The target is an MDMPI C-terminal domain-containing protein from Streptomyces.

Target sequence: MHRYDAEAARGGTPSPIAPDFAVDGIDELLRGFHARSRSRLRSEEPRVLRVRAVDAGPDAVWTVRLSAEPPVTVRTAEGPAEAELSGPADRLYLALWNRTEVPRVTGDASLAALWRERAGI

Starting nanobody (VHH) sequence: QVQLQESGGGLVQPGGSLRLSCAASGFTISNYFLRWYRQAPGEEREFVAFIEVSTGEINYADSVKGRFTISRDNGKNTLYLQMNSLKPEDTAVYFCVASKTSKPPSWGQGTQVTVSS

Modelled complex:
């Protein structure tokens, strides 16, 4: 059965935002917007979520601590996390704005659902 | 393989105390998030208590704060829930849960706690 190769070519086409710019957008969303009292992102029980942009180097990683208070995000890969949302920086950025599906979710998948439900801007 | 086994449930009068244990095997709890949940008949599972073992951070649901204490013994690879001043509304099956990055949470089978006069 023949598969159409245009999907592979389009998957390799560099049309999106550069990874560095997307990483800055992710950082601003996580450490800026969601750290403020106006963000609706809350969890009654503490949750620890990791976000990783896989194409932007080892420091393109964030650890988000959710609670009844505004989230606290640190740019670190250290320590454990209950779930990881990851993918190419540009796709991950769109997913964190709830515009697309998260490219990859590992660990406790309910944290991706929590994000979709409560991280509306 | 990660396994969790709860014990210590039973029947107790209001105002009484119980200590639940959750023995972990197949992993070392040192880099895990550990939780107790409970579920009463016909209700959804409810968060009870949380510990992040690597930092010692602890949190409780408001309904149990001041009455329940989560703790662990790393040498025994075991999680505990000390339940004091028990009330009929604490009646539920209690589950321990372990989670870490890259794996779905692991759940115990549950232990029944019944608070009745």
């Amino acid at each position: 059965m023949h598969r159409y190769d245009a999907e592979a070519a389009r998957g390799g086409t560099p049309s999106p935002i550069a990874p560095d710019f997307a990483v800055d957008g992710i950082d601003e969303l996580l450490r800026g917007f969601h750290a403020r009292s106006r963000s609706r992102l809350r969890s009654e029980e503490p949750r620890v979520l990791r976000v990783r942009a896989v194409d932007a180097g080892p420091d393109a990683v964030w650890t988000v601590r959710l609670s009844a208070e505004p989230p606290v995000t640190v740019r670190t890969a250290e320590g454990p996390a209950e779930a990881e949302l990851s993918g190419p920086a540009d796709r991950l950025y769109l997913a964190l704005w709830n515009r697309t599906e998260v490219p990859r979710v590992t660990g406790d998948a309910s944290l991706a659902a929590l994000w979709r439900e409560r991280a509306g801007i | 393989q990660v396994q969790l086994q709860e014990s210590g449930g039973g029947l107790v009068q209001p105002g009484g105390s119980l200590r639940l244990s959750c023995a972990a095997s197949g992993f070392t709890i040192s880099n895990y998030f550990l939780r107790w949940y409970r579920q009463a008949p016909g209700e959804e599972r409810e968060f009870v208590a949380f510990i992040e073992v690597s930092t010692g951070e602890i949190n409780y649901a408001d309904s149990v704060k001041g009455r329940f204490t989560i703790s662990r013994d790393n040498g025994k690879n075991t999680l505990y829930l000390q339940m004091n001043s028990l009330k009929p509304e604490d009646t539920a099956v209690y589950f321990c849960v372990a989670s870490k990055t890259s794996k779905p949470p692991s759940w115990g089978q549950g232990t029944q706690v019944t608070v009745s006069s």

All structures and rankings described here come from computed predictions, and none reflects an experimental measurement.

The first mutant carries T101P in the nanobody's CDR3 and ranks far lower than the starting design. Binder T101 makes a backbone-to-backbone hydrogen bond with target A81, and its side chain also bonds to the backbone of that residue. With proline there, no reliable binding pose is found. Proline has neither a backbone NH nor a hydroxyl, and it restricts the shape of the loop, so it probably cannot maintain this pairing. The starting design remains the parent sequence.

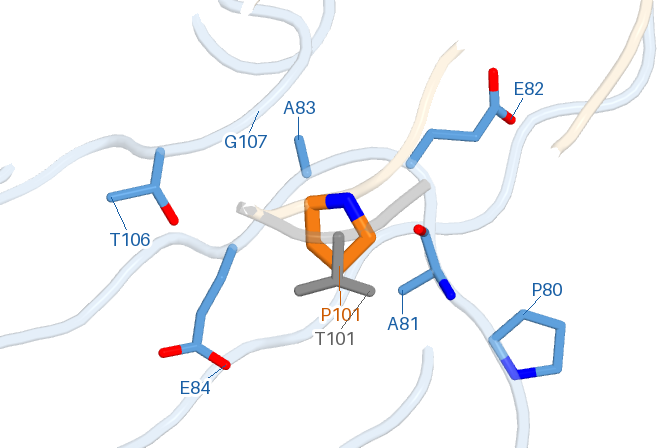
T101P is shown with the old side chain in gray, the new one in orange and target residues in blue, including A81, E84, T106 and G107. Each close-up shows one of several predicted models, with close polar atoms joined by dashes; the text follows the consensus of the predictions, so the two can differ.

E52F, in CDR2, is predicted to bind much more weakly than the parent sequence. Binder E52 forms a salt bridge with target R65, as does nearby binder E57. Phenylalanine replaces one of these two charges with a bulky ring, and the complex can no longer be modelled with confidence. This suggests that the remaining glutamate is not enough to secure this side of the interface.

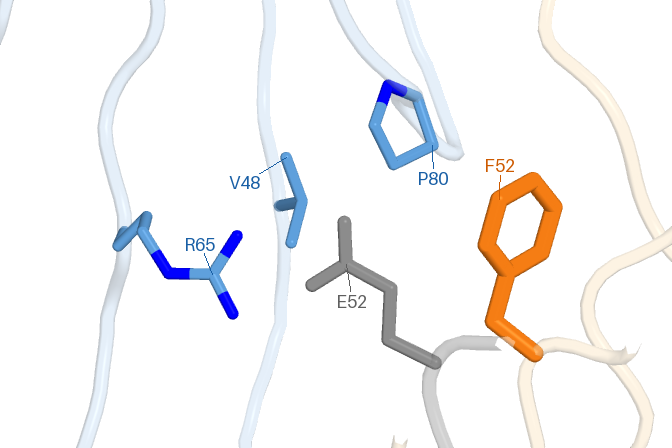
E52F is drawn beside target V48, R65 and P80.

The CDR3 mutation K103G ranks lower. Binder K103 only brushes target G107 and D108, while the glycine has no consistent contact and the nanobody adopts a different pose. Such light contacts do not explain the result well, although the extra flexibility of glycine may unsettle the loop that carries binder T101.

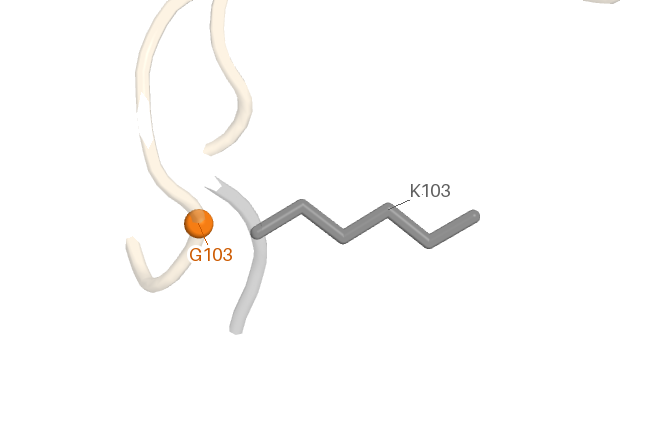
K103G is shown with the old binder laid onto the new pose, and no target residue is near enough to be drawn.

With F33E in CDR1, the mutant ranks far lower. The ring of binder F33 rests against target V48, P80, A81 and E82, whereas the glutamate version has no dependable placement on the target. Much of this patch is nonpolar, and its one charged member is acidic. A carboxylate here would probably give up hydrophobic packing, be partly stripped of water and be repelled by target E82.

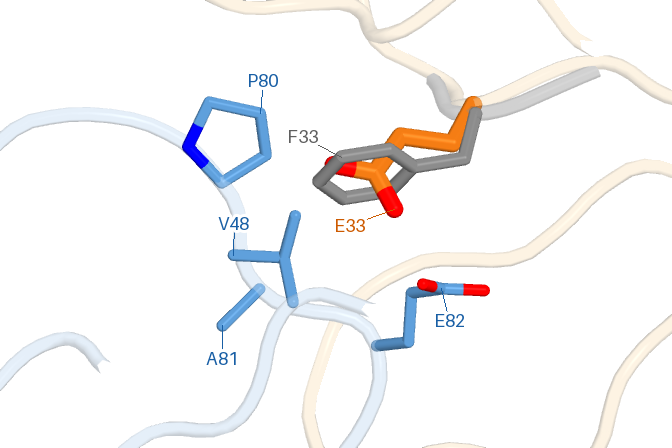
The F33E mutant is laid onto the pose of the parent sequence, next to target V48, P80, A81 and E82.

P105N, in CDR3, weakens predicted binding. Binder P105 lies against target D108, and the asparagine keeps that contact while adding a hydrogen bond to the same residue. The contacts alone therefore do not account for the drop. One possibility is that the proline ring holds CDR3 in a useful shape, and that this is worth more than a hydrogen bond that must compete with water.

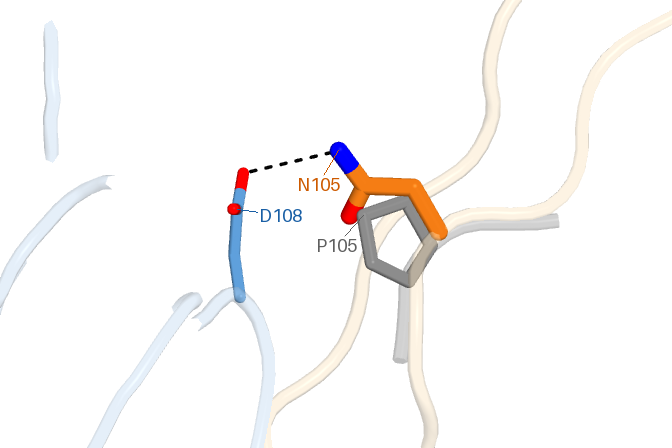
P105N appears alongside target D108.

At the same position, P105H ranks far below the parent sequence. The proline's contact with target D108 has no clear replacement, because the mutant's pose is too uncertain to interpret. Like asparagine, histidine removes the backbone restraint of proline, and its larger ring may also be harder to accommodate.

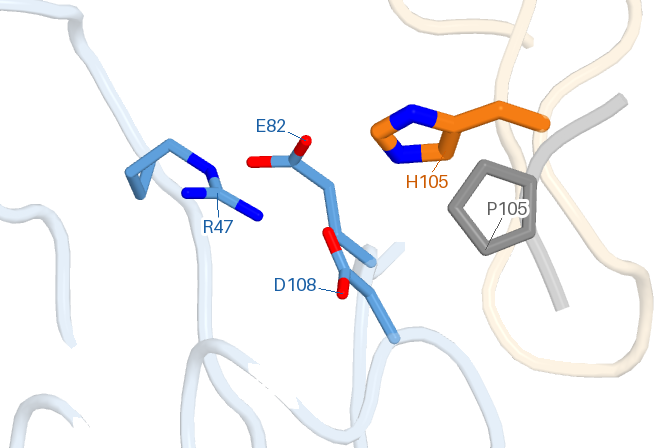
P105H is shown with target R47, E82 and D108.

The CDR2 mutant S54P is predicted to bind far more weakly. Binder S54 makes only a glancing contact with target P80. The proline finds no lasting partner on the target, and the nanobody docks differently. Since little direct contact is lost, a plausible cause is a change in the shape of the loop that presents binder E52 and E57 to target R65.

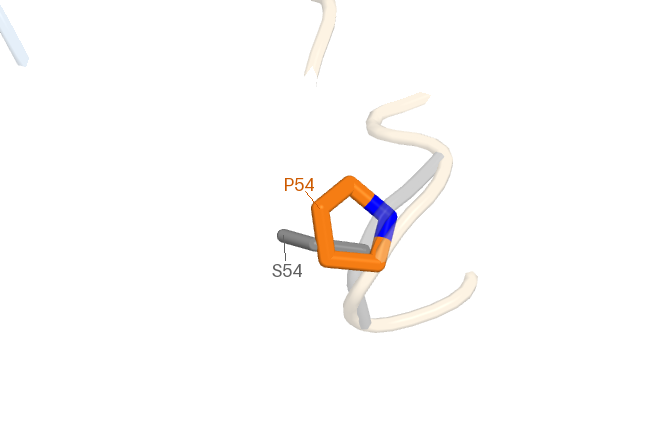
For S54P, the old binder is superimposed on the new pose, with no target residue close enough to appear.

E52K ranks far lower than the parent sequence. It reverses the charge of a CDR2 residue that pairs with target R65, and no trustworthy pose emerges. Lysine cannot make that salt bridge and would be expected to repel the arginine. Because neutral phenylalanine also fares badly here, losing the acidic group may be enough to explain the drop.

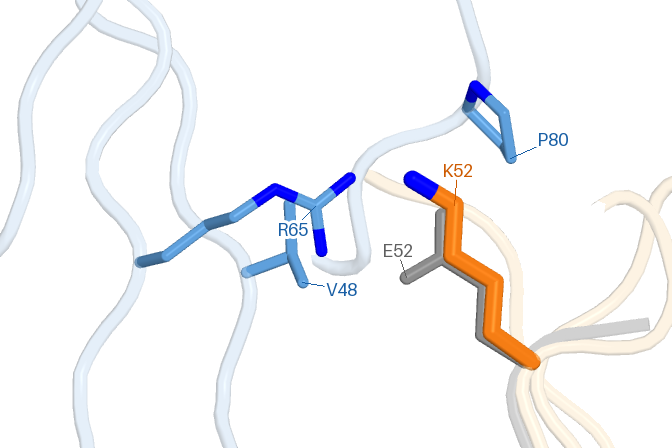
The E52K mutant is placed on the pose of the parent sequence, with target V48, R65 and P80 drawn.

Predicted binding is also much weaker with E52Y. The salt bridge to target R65 is again removed, and the nanobody's placement is left unresolved. In principle, tyrosine can stack against an arginine or accept a hydrogen bond from it, but neither appears to compensate. A nonpolar ring, a polar ring and a positive side chain all give the same result, which points to a need for negative charge at binder position 52.

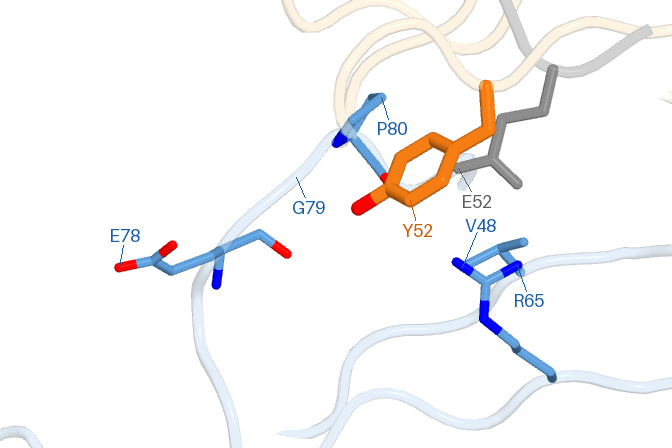
E52Y is displayed among target V48, R65, E78, G79 and P80.

S102I, in CDR3, ranks far lower. Binder S102 only grazes target T106 and G107, yet the isoleucine mutant yields no convincing complex. The serine's contacts are too slight to explain so large a change. A bulkier, beta-branched side chain may crowd the site or disturb the backbone pairing of its neighbour, binder T101. The parent sequence is still the starting design.

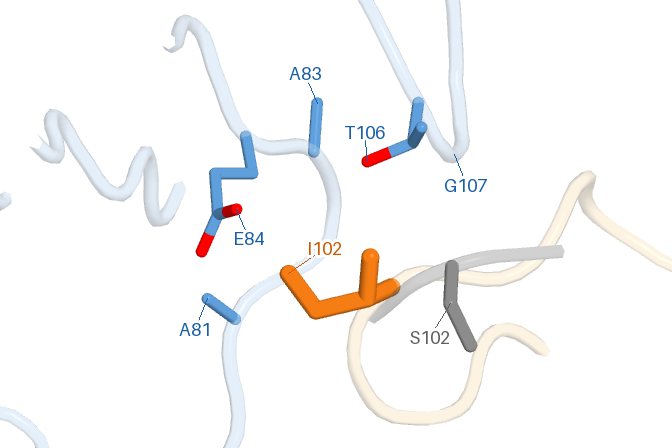
S102I is drawn with target A81, A83, E84, T106 and G107.

The CDR3 mutation K100W ranks higher than the parent sequence. Lysine and tryptophan both make only marginal contact with target A81, E82 and G107, so the new ring adds no obvious packing against the target. The gain appears next door, where the backbone of binder T101 picks up a hydrogen bond to target T106. Tryptophan may therefore act indirectly, by settling the loop in a position that pairs better with the target. The K100W mutant becomes the parent sequence.

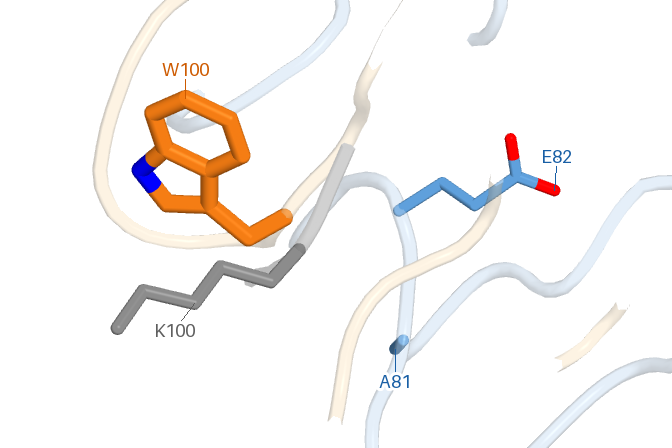
K100W is shown near target A81 and E82.

On this new parent sequence, S54T in CDR2 is predicted to bind more weakly. Threonine turns the serine's faint contact with target P80 into real packing. Relative to the parent sequence, binder E52 also gains contact with target P80, and binder F47 with target P46. These additions do not explain the lower rank. Taken with S54P, the result hints that this loop position prefers a small residue that places few restrictions on the backbone.

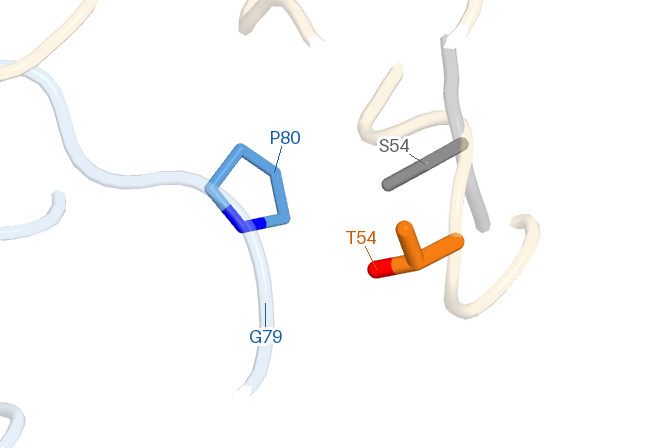
S54T appears next to target G79 and P80.

N59I, also in CDR2, ranks lower. Binder N59 sits against target P46, and the isoleucine does the same. A hydrophobic side chain might seem a natural partner for a proline ring, but it gains no new contact, and the reason for the drop is not evident. The position may be exposed enough to favor a polar residue, and the asparagine is retained.

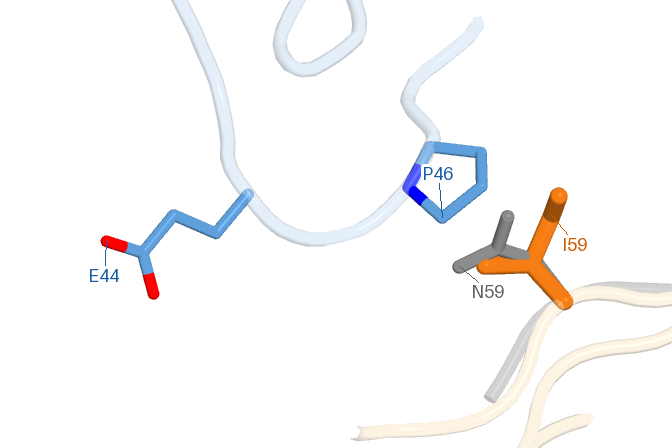
N59I is drawn beside target E44 and P46.

The CDR1 mutant F33Y is predicted to bind more weakly than the parent sequence. Tyrosine preserves the ring's contacts with target V48, P80, A81 and E82, and adds a hydrogen bond to the backbone of target P80. Burying a hydroxyl costs some of its interactions with water, and the new bond may not repay that cost. This reading agrees with F33E, which brings a much more polar group to the same largely nonpolar patch.

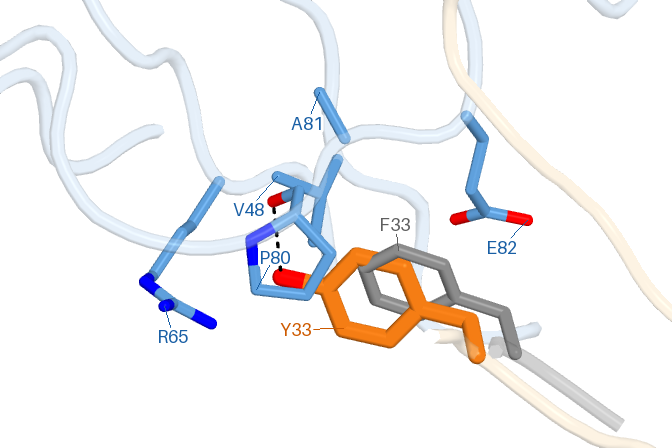
F33Y is shown with target V48, R65, P80, A81 and E82.

F33I, at the same position, is predicted to bind more tightly. Isoleucine keeps the packing against target V48, P80 and E82 and gives up the contact with target A81. Elsewhere, binder E52 now packs against target P80. Two contacts seen in the starting design also return: binder F47 meets target P46, and binder T101 forms a hydrogen bond to the backbone of target A81. A smaller side chain that is still hydrophobic may let the surrounding residues seat more closely. F33I joins K100W in the parent sequence.

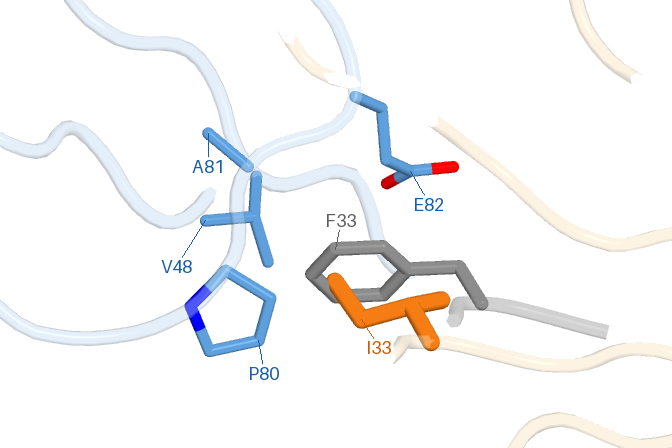
F33I is displayed against target V48, P80, A81 and E82.

T101Q, in CDR3, ranks far lower. In the parent sequence, binder T101 pairs backbone to backbone with target A81 and G107, and its backbone also bonds to target T106. Its side chain bonds to the backbone of target A81, and the residue lies against target E84. Glutamine keeps only the backbone pairing with target A81. Binder S102 now pairs with the backbones of target A81 and G107 and contacts target A83, while binder S99 loses its hydrogen bond to target E82. The loop appears to rearrange without recovering what it loses. Together with T101P, this suggests that threonine's short, hydroxyl-bearing side chain helps keep CDR3 aligned, and the mutation is not kept.

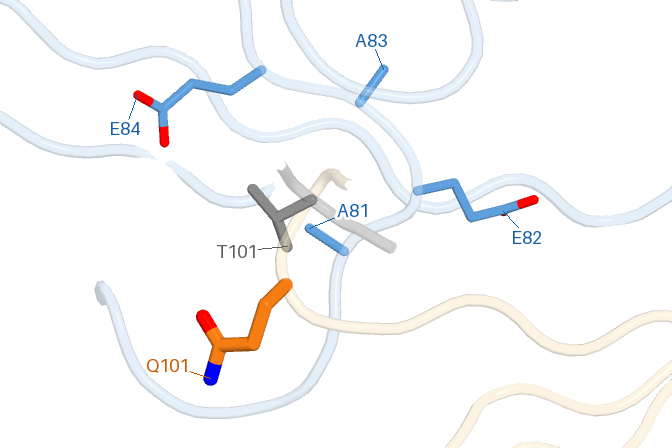
T101Q is drawn with target A81, E82, A83 and E84.

The best design overall carries F33I and K100W. It ranks far higher than the starting design, and its interface is predicted with confidence.

Final nanobody sequence: QVQLQESGGGLVQPGGSLRLSCAASGFTISNYILRWYRQAPGEEREFVAFIEVSTGEINYADSVKGRFTISRDNGKNTLYLQMNSLKPEDTAVYFCVASWTSKPPSWGQGTQVTVSS

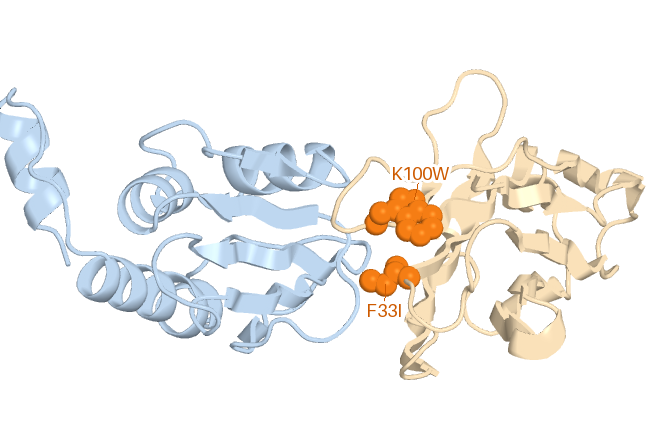
The whole final complex is shown with the target in pale blue, the binder in pale orange and the side chains introduced by F33I and K100W as orange spheres.

The predictions favor a binder that matches the target's charges on either side of a small nonpolar patch. Binder E52 and E57 form salt bridges with target R65, and position 52 is best kept acidic, since aromatic and positive replacements all rank far lower. Binder R35 pairs with target E45 and E82 and bonds to the backbone of target P46, despite lying near the like charge of target R47. Binder Y37 bonds to target E45, while binder F47, F50 and N59 gather around target P46. Among these, asparagine is preferred to isoleucine at position 59. Binder R35, Y37, F47, F50 and E57 are never mutated, so the case for keeping them rests on their modelled contacts alone.

At binder position 33, facing target V48 and P80, the preference is for a compact hydrophobic side chain. Isoleucine ranks above phenylalanine, while adding a hydroxyl or, especially, a negative charge weakens predicted binding.

In CDR3, the predictions favor preserving the hydrogen bonds from binder T101 to target A81, T106 and G107, and from binder S99 to target E82. That means threonine at binder position 101, with tryptophan preferred to lysine at position 100. Binder S102, K103 and P105, like S54 in CDR2, outrank every replacement tried despite their modest contacts, possibly because they support loop shape. The rankings argue against adding or removing prolines at the tested loop positions, and against accepting a mutation merely because it adds a hydrogen bond or a packing contact.